Engineer: This site mixes greasy side chains with many lysines, so a binder has to bury nonpolar surface while leaving the charges solvated or paired. The target is a zinc ribbon domain-containing protein from Anaerococcus, possibly just one domain of it, and the binder is a 92-residue helical minibinder.

Target: MDFLDGVFSKVSKASNKVSESAKTKLEESKLRKEYKNLEEEMNEALRLLGCEVYDRLEKGESLPDFKEDRENIKSLYEKLTSLNSQINILTSATRKCPNCGAIYEANSNFCPICGQKREVDG

Starting binder: NDEEDKEYLLELLKFFKEVVEEAQELVIKIEENKGKADEETKKEDKEEAEDILEQLEDIKEIVALIEDKELREELIKEIEKRIKKFKEEINN

Folding the sequences together gives this model.
């Protein structure tokens, strides 16, 4: 932490240039981390709901509507869908065909429009 | 502009700090549970460690794009130090 405190002070005092590529990659990394965190939260909510259902059925109890749990899970799903859309938009330029401008599918090495092979640096 | 660039650098440093803190928390958790953790807990800790390492590598990639050479090199050195230390701590 003492190293980072020193760097914070240095950044605060000096002019620093950040490339547009660095800004874009930072936004992407933050979105992906948030996606993973919400995905874990949704999986845990689903797991807890499943445990509650199982426990009630083992005891011969009736099942409530679980409205609060269902609304929470729906909210998390909507947030995850939104984050996935944001990530796809943000990363579309890195999958752009240099020949015609079409977007490569994430797992394709060939442009769906013109057939240009994707040139990947690494 | 300079103000916007400064804000992004501060955000990057904040993000790096958050990931380092998560790494330190995981190391403490693993130490507290050493010899006591069942196989599912060990699997979950390993997955979390892999996520943290991926995030540190992502930060390293971002730092590599910083235009200021002195800041870039200083940060890369610290990130590599943190990755090495974390790997040693989770494998003890």
């Amino acid at each position: 932490m003492d190293f980072l405190d020193g760097v914070f002070s240095k950044v605060s005092k000096a002019s620093n240039k950040v490339s547009e590529s660095a800004k874009t990659k930072l936004e992407e990394s933050k979105l992906r981390k948030e996606y993973k965190n919400l995905e874990e939260e949704m999986n845990e909510a689903l797991r807890l709901l499943g445990c509650e259902v199982y426990d009630r059925l083992e005891k011969g109890e009736s099942l409530p509507d679980f409205k609060e749990d269902r609304e929470n899970i729906k909210s998390l799903y909507e947030k995850l869908t939104s984050l996935n859309s944001q990530i796809n938009i943000l990363t579309s330029a890195t999958r752009k065909c240099p020949n015609c401008g079409a977007i490569y599918e994430a797992n394709s090495n060939f442009c769906p429009i013109c057939g240009q092979k994707r040139e990947v640096d690494g | 502009n300079d103000e916007e660039d400064k804000e992004y650098l501060l955000e990057l440093l904040k993000f790096f700090k958050e990931v380092v803190e998560e790494a330190q928390e995981l190391v403490i958790k693993i130490e507290e549970n050493k010899g006591k953790a069942d196989e599912e807990t060990k699997k979950e800790d390993k997955e979390e460690a892999e996520d943290i390492l991926e995030q540190l590598e992502d930060i390293k990639e971002i730092v590599a794009l910083i235009e200021d050479k002195e800041l870039r090199e200083e940060l890369i050195k610290e990130i590599e130090k943190r990755i090495k230390k974390f790997k040693e701590e989770i494998n003890n």

Analyst: All the structures and binding effects here are model predictions, not laboratory measurements. Each mutant changes the binder and is compared with the parent sequence, the best design so far.

Engineer: Take K17P, E21K, E54Y and I62L. Binder K17 rests on target M1 and L4, E21 grazes M1, E54 pairs with target K36, and I62 sits against target A22, K25 and L26.

Analyst: This mutant is computed to be strongly unfavorable, with no reliable placement on the target. Proline may disrupt the first helix, and tyrosine cannot form the salt bridge, but neither effect is isolated.

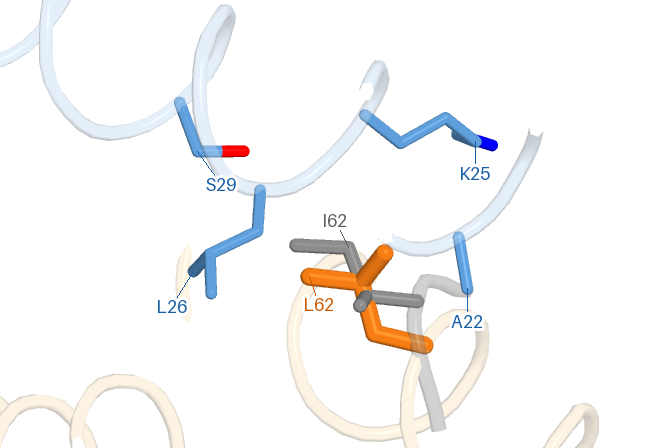
I62L near target A22, K25, L26 and S29, with the old side chain gray, the new one orange and target residues blue. Only one of the repeated predictions is pictured each time, with dashes for its possible hydrogen bonds; the description keeps to bonds found in a majority of the models.

Engineer: What about L65R with E70D? L65 touches target S21, A22 and K25, and its backbone hydrogen-bonds to S19. E70 has no lasting contact.

Analyst: The pair is computed to be neutral. R65 keeps the backbone bond, leaves target K25 and hydrogen-bonds to the S21 backbone, perhaps an even trade. The parent sequence stays.

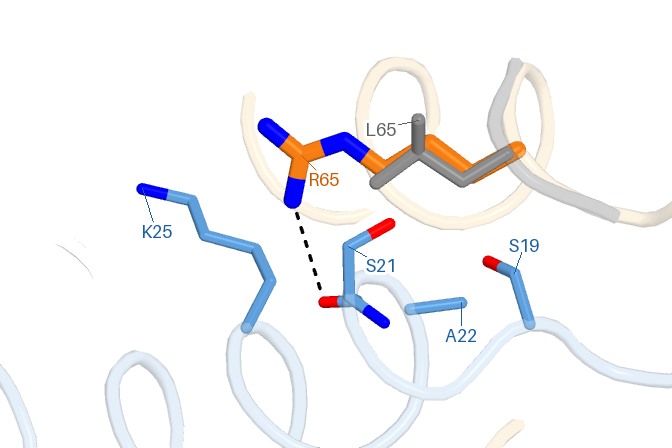
L65R beside target S19, S21, A22 and K25.

Engineer: And F15W with I62W? F15 lies against target L26, S29, K30 and K33, and I62 shares L26 with it.

Analyst: That underperforms badly in silico, and the complex is uncertain. Two bulky indoles around the same target leucine may crowd the helices apart.

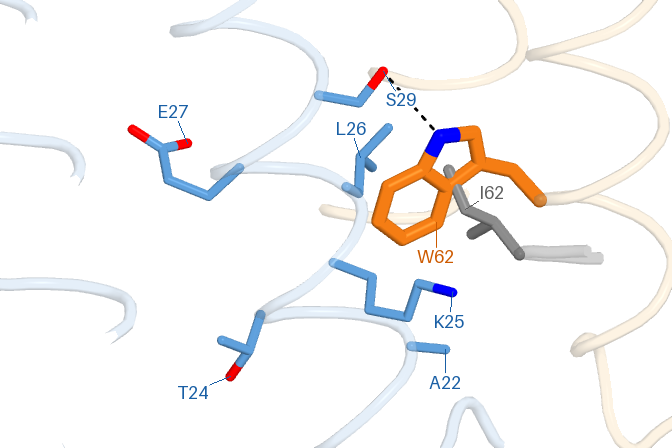
I62W among target A22, T24, K25, L26, E27 and S29.

Engineer: Consider E4K, D5A, Y8H and E21D. D5 touches target K17 and V18, bonds to the V18 backbone and pairs with K23. Y8 rests on target K23, while E4 and E21 brush K23 and M1, respectively.

Analyst: The set is computed to be unfavorable and gives no dependable arrangement. Removing two acids near target K23 and adding a lysine plausibly spoils the charge match.

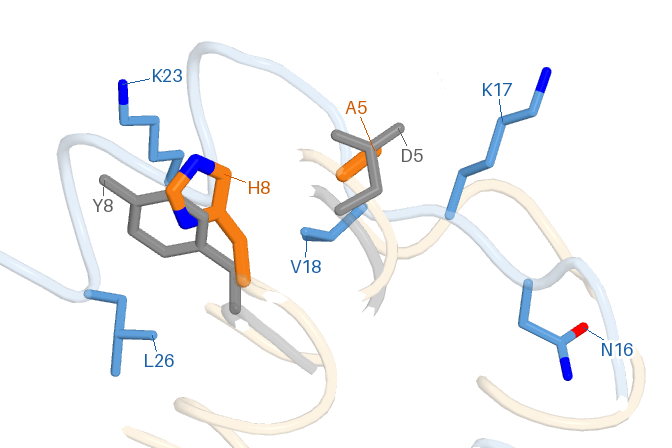
D5A and Y8H near target N16, K17, V18, K23 and L26.

Engineer: How about F15E, E54A, Q55K and E78L? F15 covers the patch around target L26, E54 pairs with target K36, Q55 touches target K33, and E78 touches target F3.

Analyst: The mutant underperforms by a wide margin in silico, with no trustworthy binding mode. Losing a ring, losing a salt bridge and placing lysine beside lysine could each contribute.

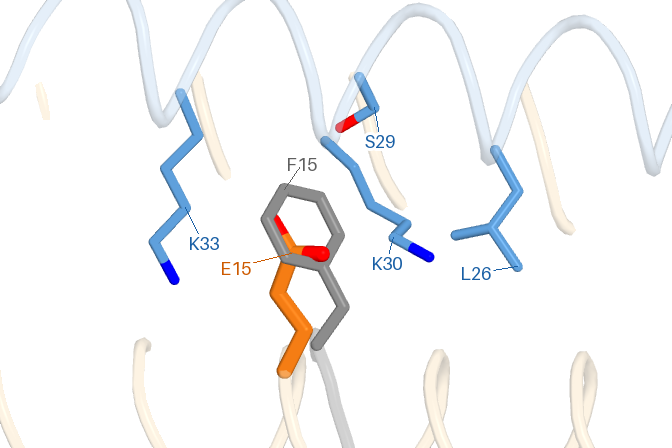
F15E with target L26, S29, K30 and K33.

Engineer: Then Q24L, I66N, E67T and R82K? Q24 and R82 skim target M1. In the binder's loop, I66 skims target K17 and E67 leans on it.

Analyst: It ties in silico, so nothing is kept. T67 hydrogen-bonds to the target K17 backbone, but a few contacts from the first helix disappear, possibly offsetting that.

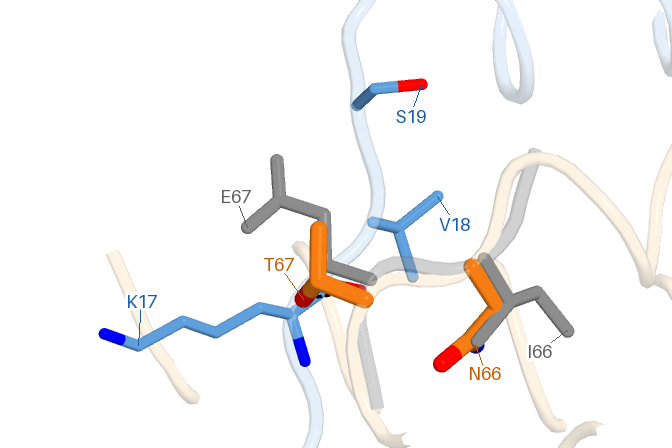
E67T and I66N beside target K17, V18 and S19.

Engineer: What does Y8F do alone? The tyrosine rests on target K23.

Analyst: It outperforms in silico and becomes the parent sequence. The phenylalanine contacts target V18, A22 and L26 as well as K23. With no hydroxyl to keep solvated, the ring can probably settle further into that nonpolar patch.

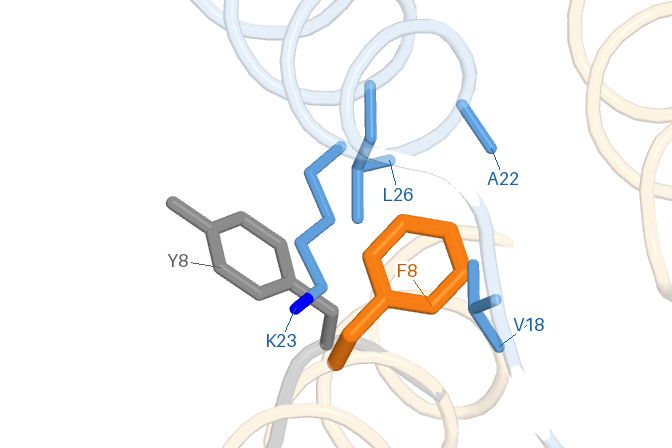
Y8F against target V18, A22, K23 and L26.

Engineer: Now L10V, L12K, F15T and D68S. L10 touches the target's F8, L12 and F15 both meet target L26, and D68 touches target N16.

Analyst: These are computed to be highly unfavorable, leaving the docking unresolved. Three hydrophobic side chains shrink or turn polar together, which likely strips away much of the buried surface.

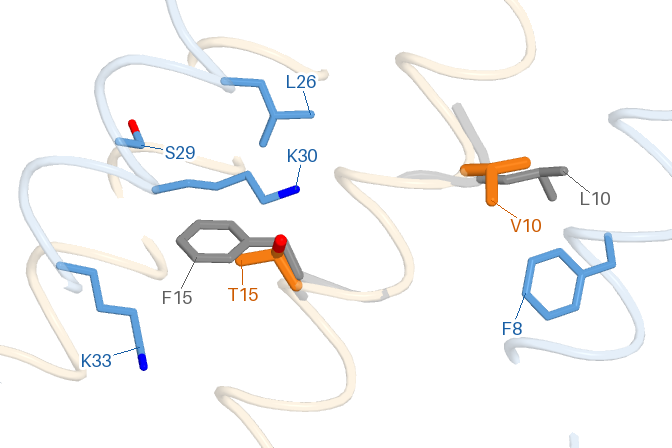
F15T and L10V laid onto the earlier design's pose, with target F8, L26, S29, K30 and K33.

Engineer: What of E4Y, E11L, D51E and L65F? E4 is near the like charge of target E20, and E11 grazes target L26 and K30. D51 pairs with target K36 near target E40, and L65 touches target A22 and K25.

Analyst: In silico it underperforms severely, with no credible complex to inspect. A rigid ring at position 65 might fit poorly where flexible arginine is tolerated, but the cause is unclear.

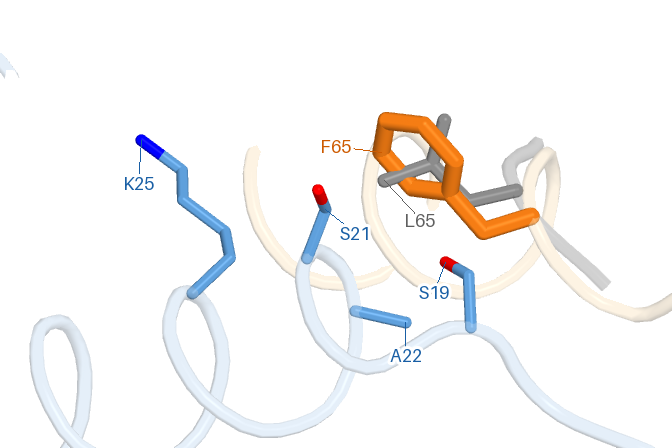
L65F near target S19, S21, A22 and K25.

Engineer: And D51N by itself? The aspartate sits between an attractive target K36 and a repulsive target E40.

Analyst: The computed effect is negligible, and D51 stays. Asparagine still touches and hydrogen-bonds to target K36. Giving up both the salt bridge and the repulsion may roughly cancel.

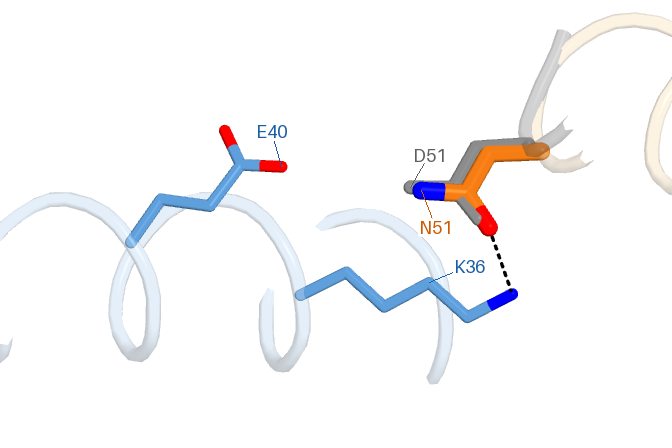
D51N with target K36 and E40.

Engineer: Take L13M, I62T, E67A and E78A. L13 touches target V7, F8 and V11, and I62 touches target K25 and L26. E67 contacts and backbone-bonds to target K17, and E78 rests on target F3.

Analyst: The combination is computed to be unfavorable. M13 loses target V11 and A67 nearly lets go of target K17, although T62 and A78 stay in contact and target K25 gains salt bridges. Smaller side chains may simply bury less surface.

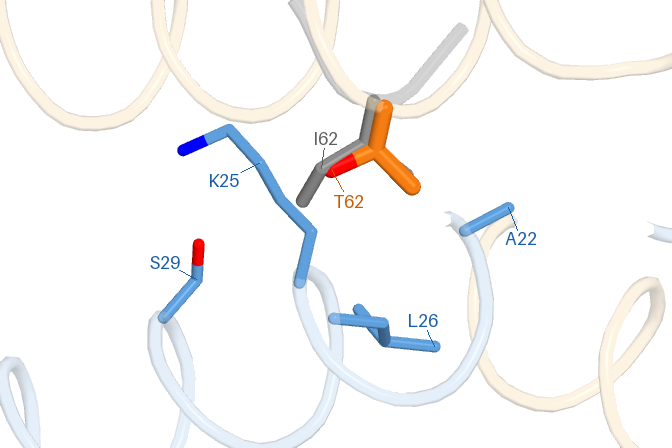
I62T near target A22, K25, L26 and S29.

Engineer: What if L13M comes alone, replacing that leucine against target V7, F8 and V11?

Analyst: It comes out level in silico and is not adopted. Methionine keeps target V7 and F8, and losing V11 seems to cost little. That points to the other three changes, or their combination with it, for the previous decline.

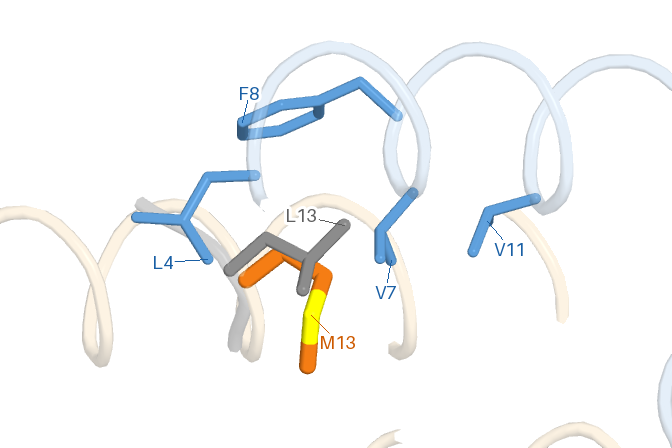
L13M among target L4, V7, F8 and V11.

Engineer: How do F15Y and I79T fare? F15 spans target L26, S29, K30 and K33, while I79 has no persistent contact.

Analyst: They are computed to be favorable, and both enter the parent sequence. Y15 keeps all four neighbors and hydrogen-bonds to the side chain and backbone of target S29, which binder D58 now bonds to as well. A hydroxyl with a partner is the likely benefit, though T79, still off the interface, is not tested separately.

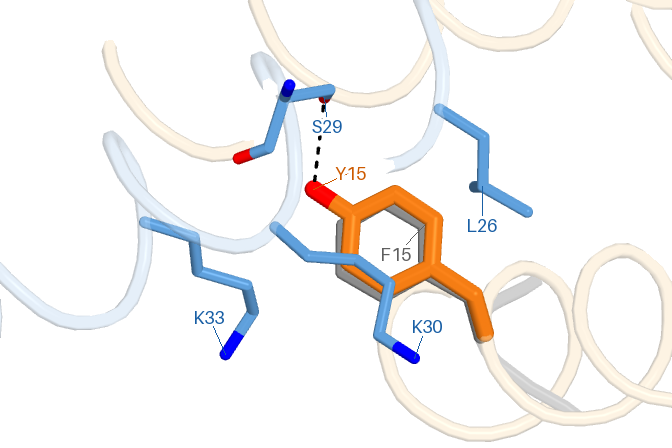
F15Y with target L26, S29, K30 and K33.

Engineer: And E21Q with E78Y? E21 touches target M1, and E78 touches target F3.

Analyst: There is no real computed difference, so the parent sequence stands. Q21 keeps its contact and Y78 adds target L4, but binder L13 loses L4. The packing seems to be redistributed with no net gain.

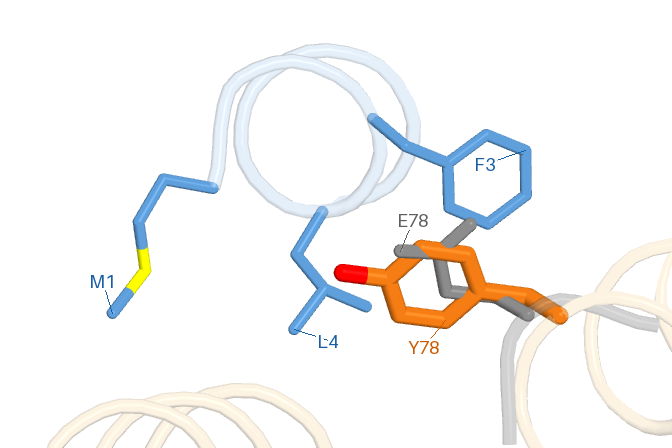
E78Y beside target M1, F3 and L4.

Engineer: Consider E22D, E40Y, E44R and L75I. E22 pairs with target K33, L75 touches target V7, and the binder's E40 and E44 have no stable partners.

Analyst: This mutant outperforms in silico, and all four changes carry forward. D22 and I75 retain the old contacts. Y40 hydrogen-bonds to target E44 and lies against target R47, while R44 touches target E40 and forms a salt bridge with target E44. Extending the interface onto this acidic stretch plausibly helps, but no single change can claim the gain.

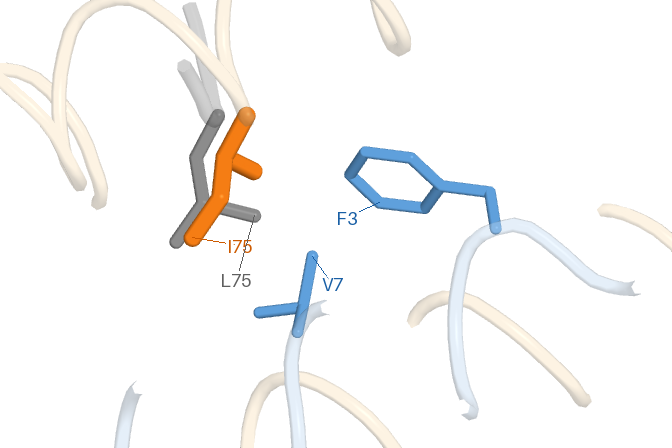
L75I near target F3 and V7.

Engineer: What about E4Q, F8L, L13R and D22T? E4 pairs with target K23, and D22 with target K33. Binder F8 covers target V18, A22, K23 and L26, and L13 meets target L4, V7 and F8.

Analyst: It underperforms in silico. Both salt bridges go, though T22 hydrogen-bonds to target K33. L8 keeps the same neighbors with a smaller side chain, and R13 loses target V7. A charge in that greasy patch is a reasonable suspect, since methionine is tolerated there.

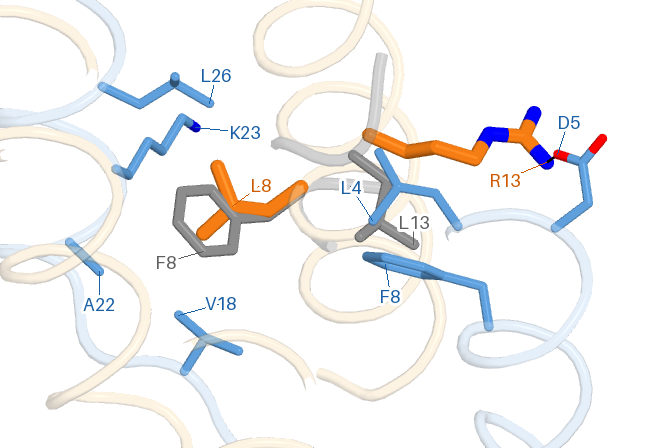
F8L and L13R with target L4, D5, F8, V18, A22, K23 and L26.

Engineer: Does Q55N matter? The glutamine rests on target K33.

Analyst: It is computed to be neutral, and Q55 remains. The shorter amide still reaches target K33, so the exact length appears unimportant.

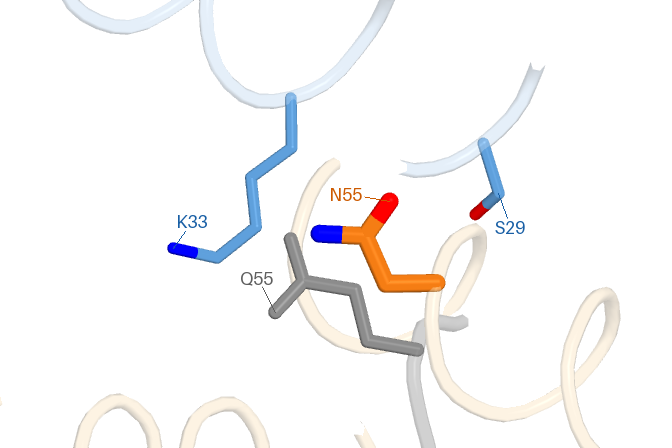
Q55N beside target S29 and K33.

Engineer: And L10E, Y40E, E67D and E78L? L10 touches target F8 and V11, and Y40 engages target E44 and R47. E67 leans on target K17, and E78 on target F3.

Analyst: The mutant matches the parent sequence in silico and is not kept. Binder E10 swaps its packing for a hydrogen bond to target S12, D67 holds target K17, and L78 makes only glancing contacts. Position 40 disengages, so the tyrosine may be dispensable, unless new packing on target V11 and F3 masks its loss.

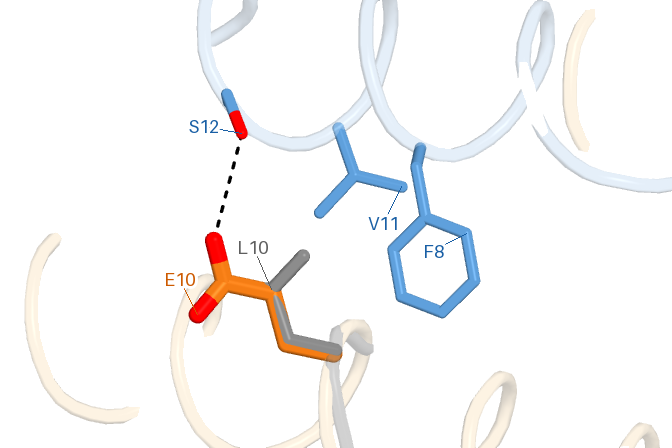
L10E near target F8, V11 and S12.

Engineer: Which design is best overall?

Analyst: The one carrying Y8F, F15Y, E22D, E40Y, E44R, L75I and I79T. It outperforms the start by a large margin in silico, with a confidently predicted interface.

Final binder: NDEEDKEFLLELLKYFKEVVEDAQELVIKIEENKGKADEYTKKRDKEEAEDILEQLEDIKEIVALIEDKELREEIIKETEKRIKKFKEEINN

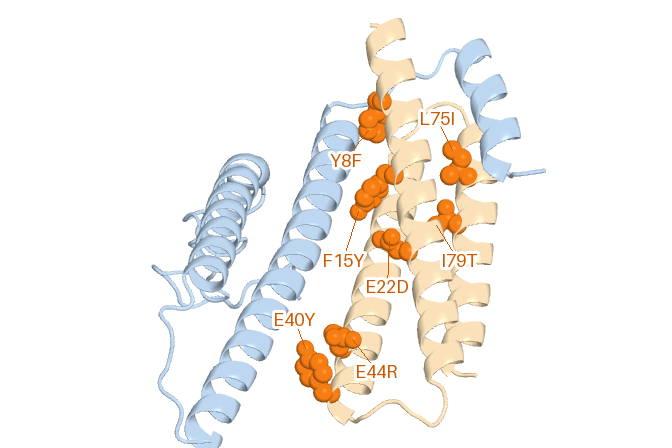
The whole final complex, with the target pale blue, the binder pale orange and side chains that differ from the start as orange spheres.

Engineer: So what does this target want from a binder?

Analyst: The predictions favor a nonpolar center around target L26, made of binder F8, L12, Y15 and I62. Phenylalanine beats tyrosine at position 8, while tyrosine suits position 15, apparently because target S29 partners its hydroxyl. Binder L9, L13, F16 and I75 cover a second greasy patch spanning target F3 to V11, and leucine or methionine serves at position 13.

Around these, the favored design matches charges: acids at binder positions 4 and 5 for target K23, 11 for K30, 22 for K33 and 54 for K36, plus arginine at 44 for target E44. Positions 51 and 55 accept asparagine.

The predictions argue against proline within the first helix, tryptophans at 15 and 62 together, small or charged replacements at 12, 13 and 15, and removing the acids facing target K23. Those warnings come from combined changes, so each is less certain than the predicted gain from Y8F.